Nanobody variants against a CHCH domain-containing protein

A tryptophan, the only one in its chain, sits on a helix at the site where a nanobody is modelled against this target, a CHCH domain-containing protein from Euteleostomi. The structures and binding effects described here are computed, and only experiments could confirm them.

Target sequence: MASPSPHDRSRKDDEDDPVEQMISRTGCAELHYAVQECMAEHQDWRVCQNQVQTFKDCMMSFQKARKEQLIKQRSASTESSPS

Starting nanobody sequence: QVQLVESGGGLVQAGGSLRLSCAASGRTSIANAMGWFRQAPGKEREIVGAIEWEGGTTYYADSVRGRVTISRDYAQNTVYLQMNSLKPEDTAVYYCAAMLLVFLDDDTPIPLFRYWGQGTQVTVSS

Co-folded model of the target and the binder:
Amino acid sequence: MASPSPHDRSRKDDEDDPVEQMISRTGCAELHYAVQECMAEHQDWRVCQNQVQTFKDCMMSFQKARKEQLIKQRSASTESSPS
Amino acid sequence: QVQLVESGGGLVQAGGSLRLSCAASGRTSIANAMGWFRQAPGKEREIVGAIEWEGGTTYYADSVRGRVTISRDYAQNTVYLQMNSLKPEDTAVYYCAAMLLVFLDDDTPIPLFRYWGQGTQVTVSS
């Protein structure tokens, strides 16, 4: 493999992509790269389902943690009410 | 390689309708979904909507919900975006995308591997 470069990673328009930026903030970026590398090699999403599932699991864990954090913040801020 | 060719853009009056088409050819196995993004001047490119190729499940952004319909034609490898009740804020370059769409447990769409067409201008005048 002399030049394993996914199309998405080598294009300038990716740097303005809010989805790519969102993923980079989640801690799942390495798993996103693993999907990209699998897709560059096989060019078939069905072959890359292990990488996709691992990425999906990471994103779901992040989403769950973020939702729990937001719920805690809202519960804390509602105690400023009277009584 | 996948090639995406958009057509159907143009100038339309507010309240009007427009139908965009995007034909895909080449290695379509790189994507499980197709859809549309748009980018207005000075703004970030945003998803408009998407359709999963095999299941036919659709997603629409809140800003266009109720006003757009995405459909597909298996024989032509083509996806359509029917836009109705157009508003001046819908003015943008619309990009067809082939993507690997992942839905989280709350149906949040994560569109990976967006392969872009050249874009087609949609202008909605008041």
């Amino acid at each position: 493999m002399a030049s394993p470069s996914p199309h998405d990673r080598s294009r300038k328009d990716d740097e303005d992509d809010p989805v790519e930026q969102m993923i980079s903030r989640t801690g799942c970026a390495e798993l996103h790269y693993a999907v990209q590398e699998c897709m560059a090699e096989h060019q078939d999403w069905r072959v890359c389902q292990n990488q996709v599932q691992t990425f999906k699991d990471c994103m779901m864990s992040f989403q769950k943690a973020r939702k729990e954090q937001l719920i805690k913040q809202r519960s804390a801020s509602t105690e400023s009410s009277p009584s | 390689q996948v090639q995406l060719v958009e057509s159907g853009g143009g100038l339309v009056q507010a309240g009007g309708s427009l139908r965009l088409s995007c034909a895909a050819s080449g290695r379509t196995s790189i994507a499980n979904a197709m859809g549309w993004f748009r980018q207005a001047p000075g703004k970030e490119r945003e998803i408009v909507g998407a359709i999963e190729w095999e299941g036919g499940t659709t997603y629409y952004a809140d800003s266009v919900r109720g006003r757009v319909t995405i459909s597909r034609d298996y024989a032509q490898n083509t996806v359509y975006l029917q836009m109705n009740s157009l508003k001046p804020e819908d003015t943008a370059v619309y990009y067809c995308a082939a993507m690997l769409l992942v839905f989280l447990d709350d149906d949040t769409p994560i569109p990976l591997f967006r392969y872009w067409g050249q874009g087609t201008q949609v202008t909605v005048s008041s």

Numbering runs sequentially along each chain and follows no antibody scheme. In the starting model, the binder's CDR1 loop meets the target's Gln43, Asp44 and Trp45, while Glu54 in CDR2 forms a salt bridge with the target's Arg46. The long CDR3 lies across the target's helices and reaches a loop at Asp17. Every mutation is in the binder, and each variant is made from, and compared with, the best design so far.

1. What happens to binding in the L100E variant? It is predicted to drop sharply. The binder's Leu100, in CDR3, rests against the target's Trp45, and with glutamate there the complex cannot be modelled reliably. A plausible reason is that a carboxylate is costly to bury in these nonpolar surroundings. The starting design stays.

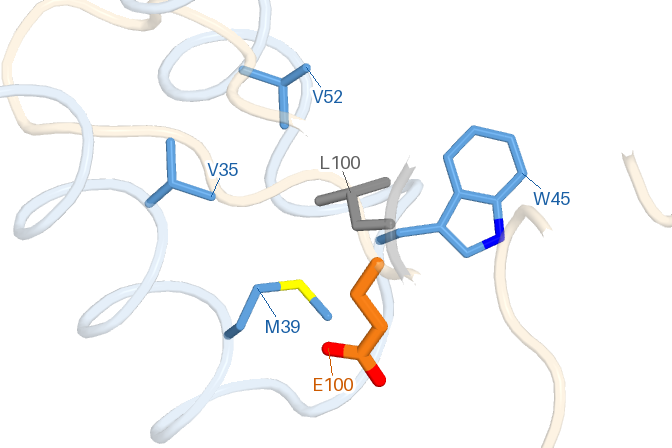
L100E laid onto the earlier design's pose near the target's Val35, Met39, Trp45 and Val52, with the old side chain gray, the new one orange and target residues blue. These views use one predicted model apiece and draw its polar contacts as dashes; a bond that most other predictions lack is treated as absent in the text.

2. Does N32V+L104R give the target a stronger partner than the best design so far? No, a much weaker one is predicted. The binder's Asn32, in CDR1, touches the target's Trp45, and Leu104, in CDR3, lies against the target's Met59, Met60 and Gln63. No dependable placement emerges for the variant. Arginine may suit the methionines poorly, but the two mutations cannot be judged separately, and neither is kept.

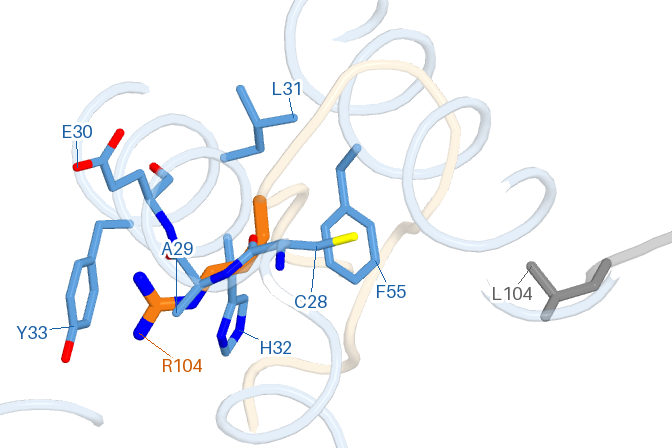
L104R laid onto the earlier design's pose, with target residues including Leu31, His32, Tyr33 and Phe55.

3. What happens to binding if we go with L104N+Y115F? Predicted binding gets weaker. Asparagine only grazes the target's Lys56 and Met60, giving up the leucine's packing, and position 115 in CDR3 has no steady target contact either way. The binder also loses the hydrogen bond from Asp106 to the target's Gln63, and Phe113's contact with the target's Val35. The smaller, polar residue at 104 is the likelier cause, though it is not isolated. Both mutations are dropped.

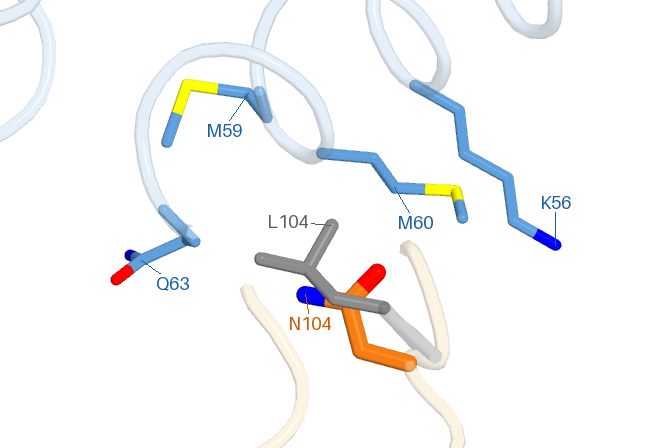
L104N beside the target's Lys56, Met59, Met60 and Gln63.

4. Is the interaction with the target likely to be reinforced by R114H? No, it is likely undermined. The binder's Arg114, late in CDR3, forms a salt bridge with the target's Asp17 and leans on Val19. Histidine holds neither contact, probably because it is shorter and mostly uncharged at neutral pH. Arginine stays.

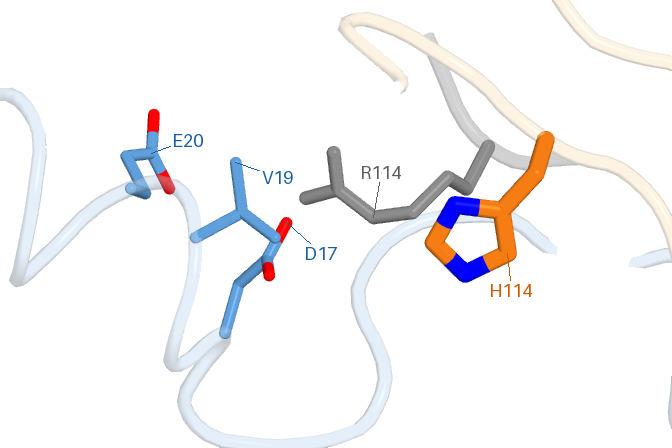
R114H with the target's Asp17, Val19 and Glu20.

5. What happens to binding in the L100F+L112V variant? It likely goes down a long way. Phe100 adds the target's Met39 and Val52 to the existing Trp45 contact. Val112, also in CDR3, keeps the leucine's contacts with the target's His32 and Phe55, adds Val35, and makes backbone hydrogen bonds to His32 and Gln36. Meanwhile the binder's Phe113 comes away from the target's Val35 and Gln36. The added contacts do not explain so large a loss, which cannot be assigned to either mutation. The pair is discarded.

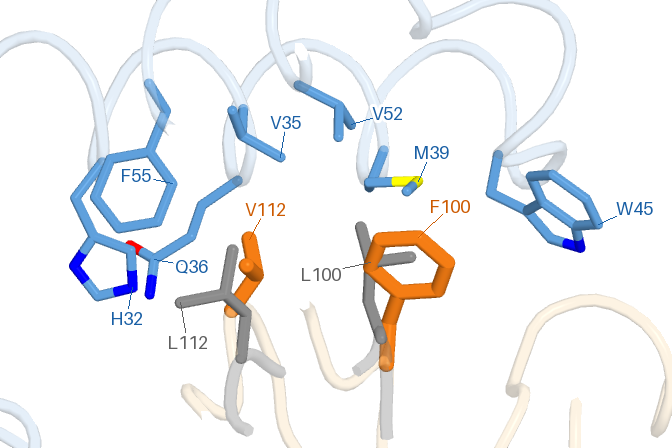
L100F+L112V among the target's His32, Val35, Gln36, Met39, Trp45, Val52 and Phe55.

6. Would L100V+D105E make a stronger partner for the target? No, a far weaker one is expected. Valine shortens the side chain that meets the target's Trp45, and glutamate lengthens the CDR3 residue beside the target's Met60. The resulting complex is too uncertain to read contacts from. Every variant that replaces Leu100 has fared badly, which suggests a need for leucine's shape, although only L100E tests that position alone. The starting design stays.

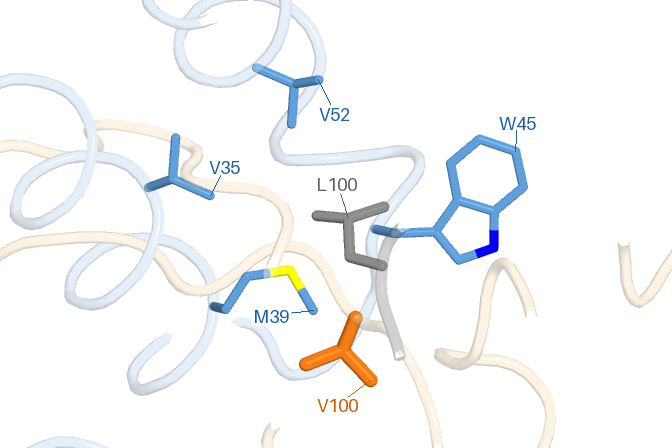
L100V laid onto the earlier design's pose, near the target's Val35, Met39, Trp45 and Val52.

7. What happens to binding if we go with D105N alone? Very little; the prediction is roughly unchanged. Asparagine sits against the target's Met60 just as aspartate does. The two are nearly the same size, so the negative charge seems unimportant to this contact. Asp105 is retained.

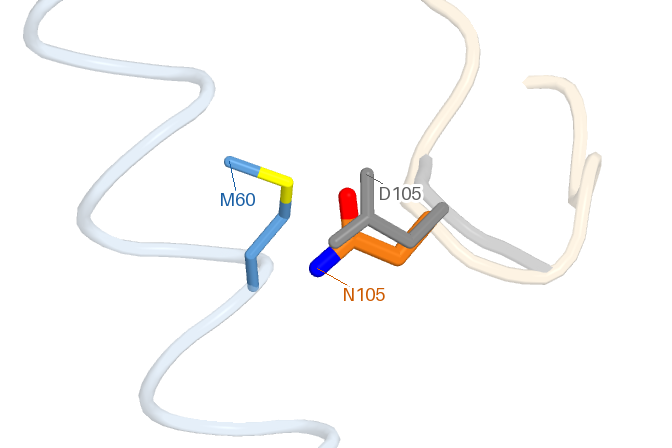
D105N next to the target's Met60.

8. Is the interaction likely to be reinforced by F113N? Yes, it is likely reinforced. The binder's Phe113, in CDR3, lies against the target's Val35, Gln36 and Met39, whereas asparagine only brushes Gln36 and Met39. The binder's Leu100 also loses its contact with the target's Trp45. These losses do not explain a gain, though a smaller residue might let the loop settle more comfortably. F113N is carried forward into the new best design so far.

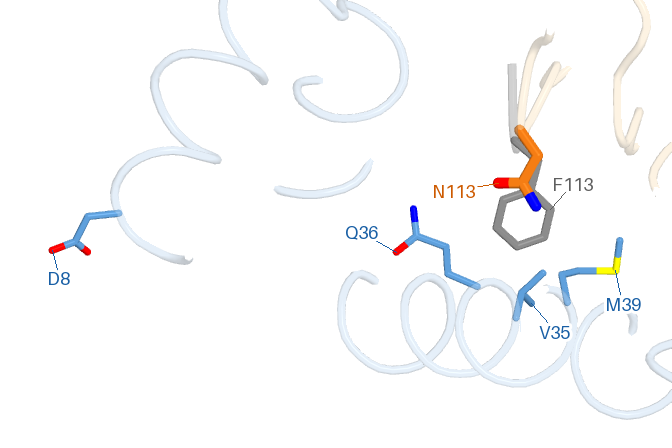
F113N with the target's Asp8, Val35, Gln36 and Met39.

9. What happens to binding in the R114H variant now that Asn113 is in place? It likely goes down. This time histidine keeps the contact with the target's Val19, but the salt bridge to Asp17 is again missing. That points to the charge pair as the more valuable of arginine's interactions. The mutation is not kept.

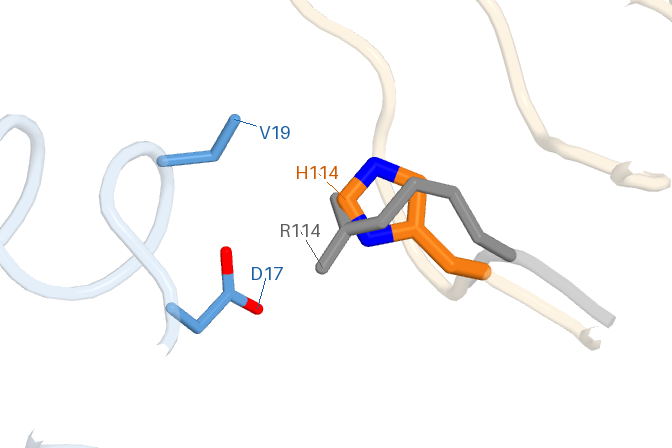
R114H in the Asn113 design, with the target's Asp17 and Val19.

10. Does R114K give the target a stronger partner than the best design so far? No, an equivalent one is predicted. Lysine keeps the salt bridge to the target's Asp17 and lets go of Val19, the reverse of what histidine just did. A positive charge on a long side chain appears to be enough here. With nothing gained, Arg114 stays.

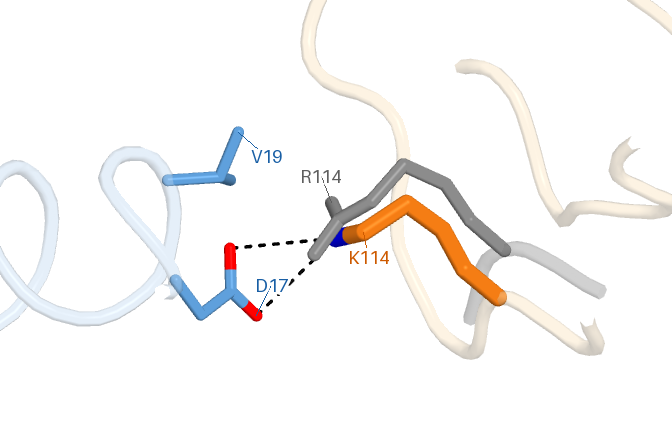
R114K with the target's Asp17 and Val19.

11. What happens to binding if we go with T57S? Nothing much, according to the prediction. Position 57 is in the binder's CDR2, and neither threonine nor serine makes lasting contact with the target. Removing a methyl group there presumably goes unnoticed at the interface. Thr57 remains.

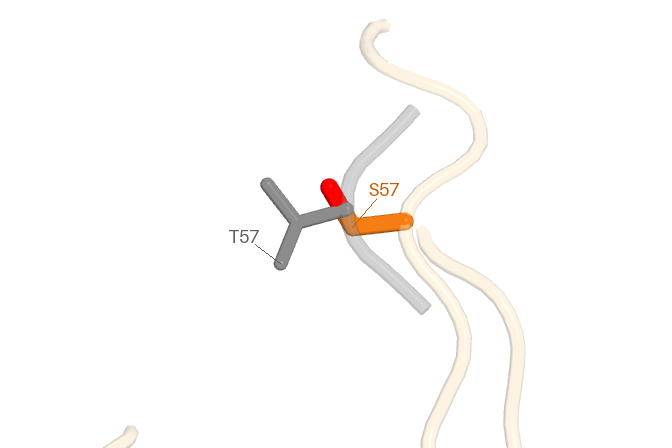
T57S, with no target residue close enough to be drawn.

12. Is the interaction likely to be reinforced by F103W? No, it is likely left as is. This CDR3 residue hydrogen bonds to the target's Lys56 through the backbone, and tryptophan preserves that bond without adding contacts of its own. The binder's Asn113 settles against the target's Met39, to no evident benefit. The larger ring seems to have nothing to grip, and it is not adopted.

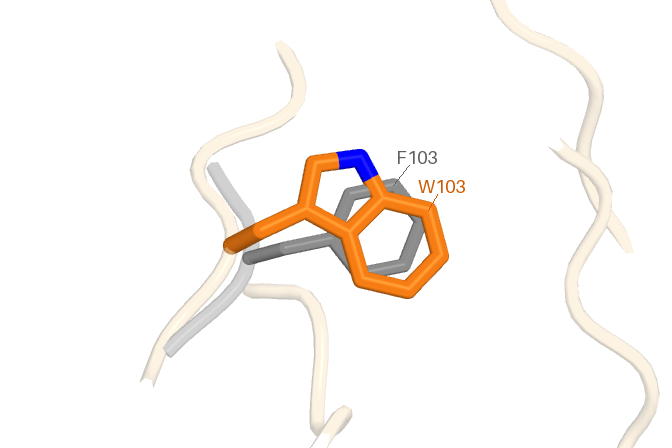
F103W, with no target residue near enough to be shown.

13. What happens to binding in the F103R+R114K variant? It likely goes up. Arg103 keeps the backbone hydrogen bond to the target's Lys56, and Lys114 keeps the salt bridge to Asp17 while losing Val19. Since R114K alone made little difference, the gain may come from F103R or from the combination. No new contact accounts for it, though arginine may suit a solvent-facing position better than an aromatic ring does. Both mutations join F113N in the best design so far.

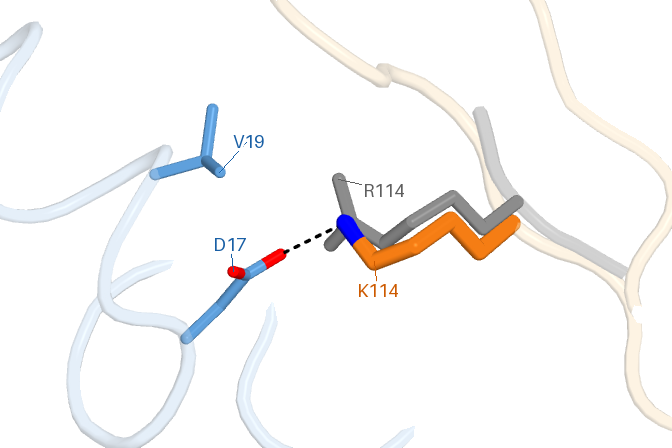
R114K, from the F103R+R114K variant, with the target's Asp17 and Val19.

14. Would L104Y make a stronger partner for the target? No, a weaker one is predicted. Leu104 now rests on the target's Met59 and Met60, and tyrosine touches both and reaches Gln63 as well. However, the binder's Asp105 loses the target's Met60, and Thr108 loses its hydrogen bond to the target's Gln63. The ring probably displaces its neighbours in the loop. Taken with the arginine and asparagine variants, this suggests a preference for a medium-sized nonpolar residue, and leucine stays.

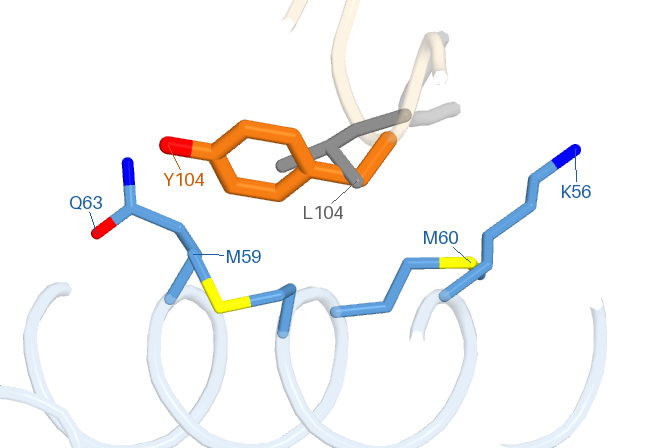
L104Y beside the target's Lys56, Met59, Met60 and Gln63.

15. What happens to binding if we go with L112V alone? Computed binding gets weaker. Valine touches the target's His32 and Phe55, as leucine does, and the binder's Leu100 regains the target's Trp45. The contacts give no clear reason for the loss, but the shorter side chain may fill the space between the rings less well. That could also have contributed in L100F+L112V. Leu112 is retained.

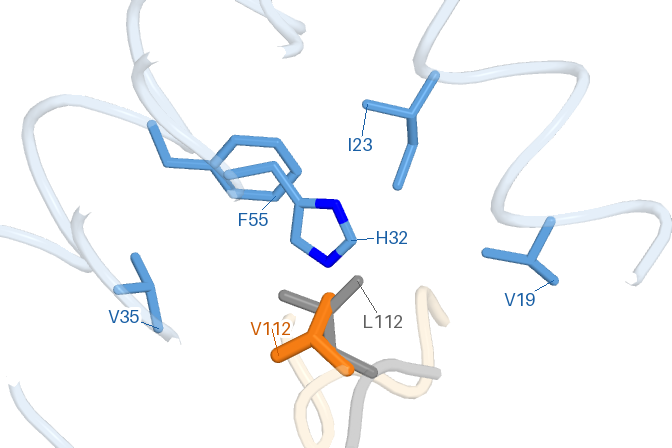
L112V among the target's Val19, Ile23, His32, Val35 and Phe55.

16. Is the interaction likely to be reinforced by I110W? No, it is likely undermined. The binder's Ile110, in CDR3, nestles against the target's Phe55 and Met59. Tryptophan keeps Met59 but trades Phe55 for Val19, Met22 and Ile23, while the binder's Leu104 picks up the target's Lys56. The binder's Asp106 and Thr108 both lose their hydrogen bonds to the target's Gln63, so the bulky ring seems to shift the loop. Isoleucine stays.

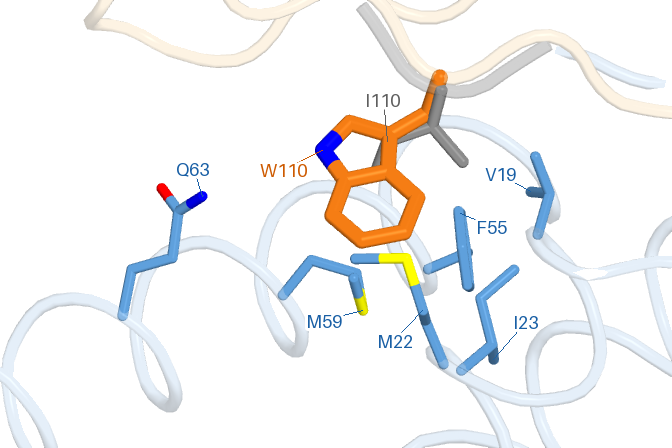
I110W with the target's Val19, Met22, Ile23, Phe55, Met59 and Gln63.

17. What happens to binding in the V102Q variant? It is predicted to fall steeply. The binder's Val102, in CDR3, fits against the target's Phe55 and Lys56, and glutamine leaves both for Val52. New contacts from the binder's Leu100 and Tyr115, to the target's Trp45 and Arg11 respectively, do not compensate. A longer, polar side chain is probably a poor match for this snug spot beside an aromatic ring. Valine is kept.

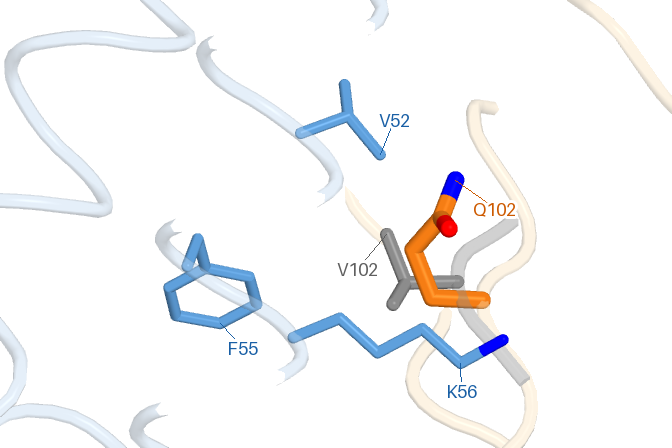
V102Q with the target's Val52, Phe55 and Lys56.

18. Does restoring phenylalanine with N113F give the target a stronger partner? No, a weaker one is predicted. Where asparagine skims the target's Gln36 and Met39, phenylalanine presses on Met39. The binder's Leu100 regains the target's Trp45, but Thr108 loses its hydrogen bond to the target's Gln63. The result agrees with F113N and suggests that the ring costs more in loop fit than it earns in packing. Asn113 stays.

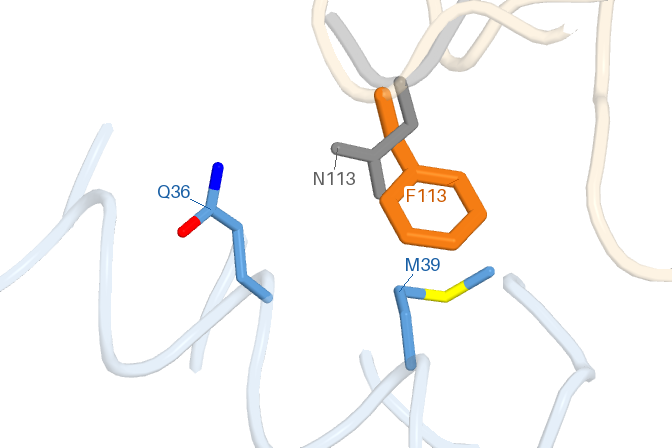
N113F with the target's Gln36 and Met39.

The best design overall is the starting nanobody with F103R+F113N+R114K. It is predicted to bind better than the start, with moderate confidence in the modelled interface.

Final nanobody sequence: QVQLVESGGGLVQAGGSLRLSCAASGRTSIANAMGWFRQAPGKEREIVGAIEWEGGTTYYADSVRGRVTISRDYAQNTVYLQMNSLKPEDTAVYYCAAMLLVRLDDDTPIPLNKYWGQGTQVTVSS

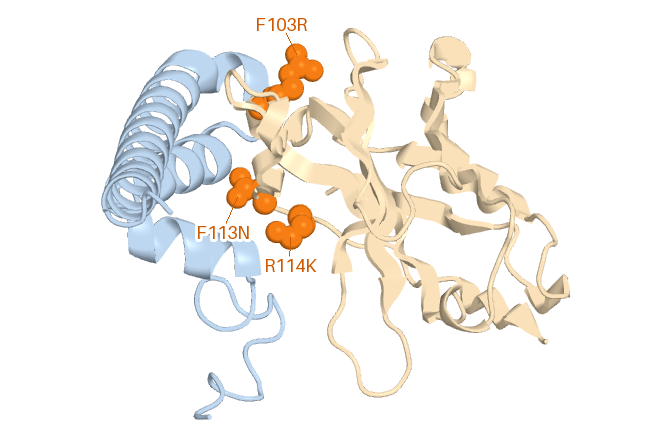
The whole final complex, with the target pale blue, the binder pale orange and the side chains that differ from the start as orange spheres.

The predictions favor a binder whose CDR3 lays medium-sized, nonpolar side chains on the target's helices: Leu100 at Met39, Val102 at Phe55 and Lys56, Leu104 at Met59 and Met60, Ile110 at Phe55 and Met59, and Leu112 at His32 and Phe55. Every variant altering one of these binder residues is predicted to bind more weakly, even when it touches more of the target.

Around that core, the predictions favor arginine or lysine at binder position 114 to pair with the target's Asp17, and a small, polar asparagine over phenylalanine at 113. Position 103 bonds through its backbone and accepts varied side chains, with arginine favored in the company of Lys114. The binder's Asp106 and Thr108 hydrogen bond to the target's Gln63, and several variants predicted to be weaker lose one or both bonds. The contacts from CDR1 and Glu54 to the target's Gln43 through Arg46 persist, though their importance is largely untested.

The changes to avoid, on these predictions, are charged or polar residues in the nonpolar core, large rings at 104 or 110, a shorter side chain at 112, and loss of the positive charge facing the target's Asp17.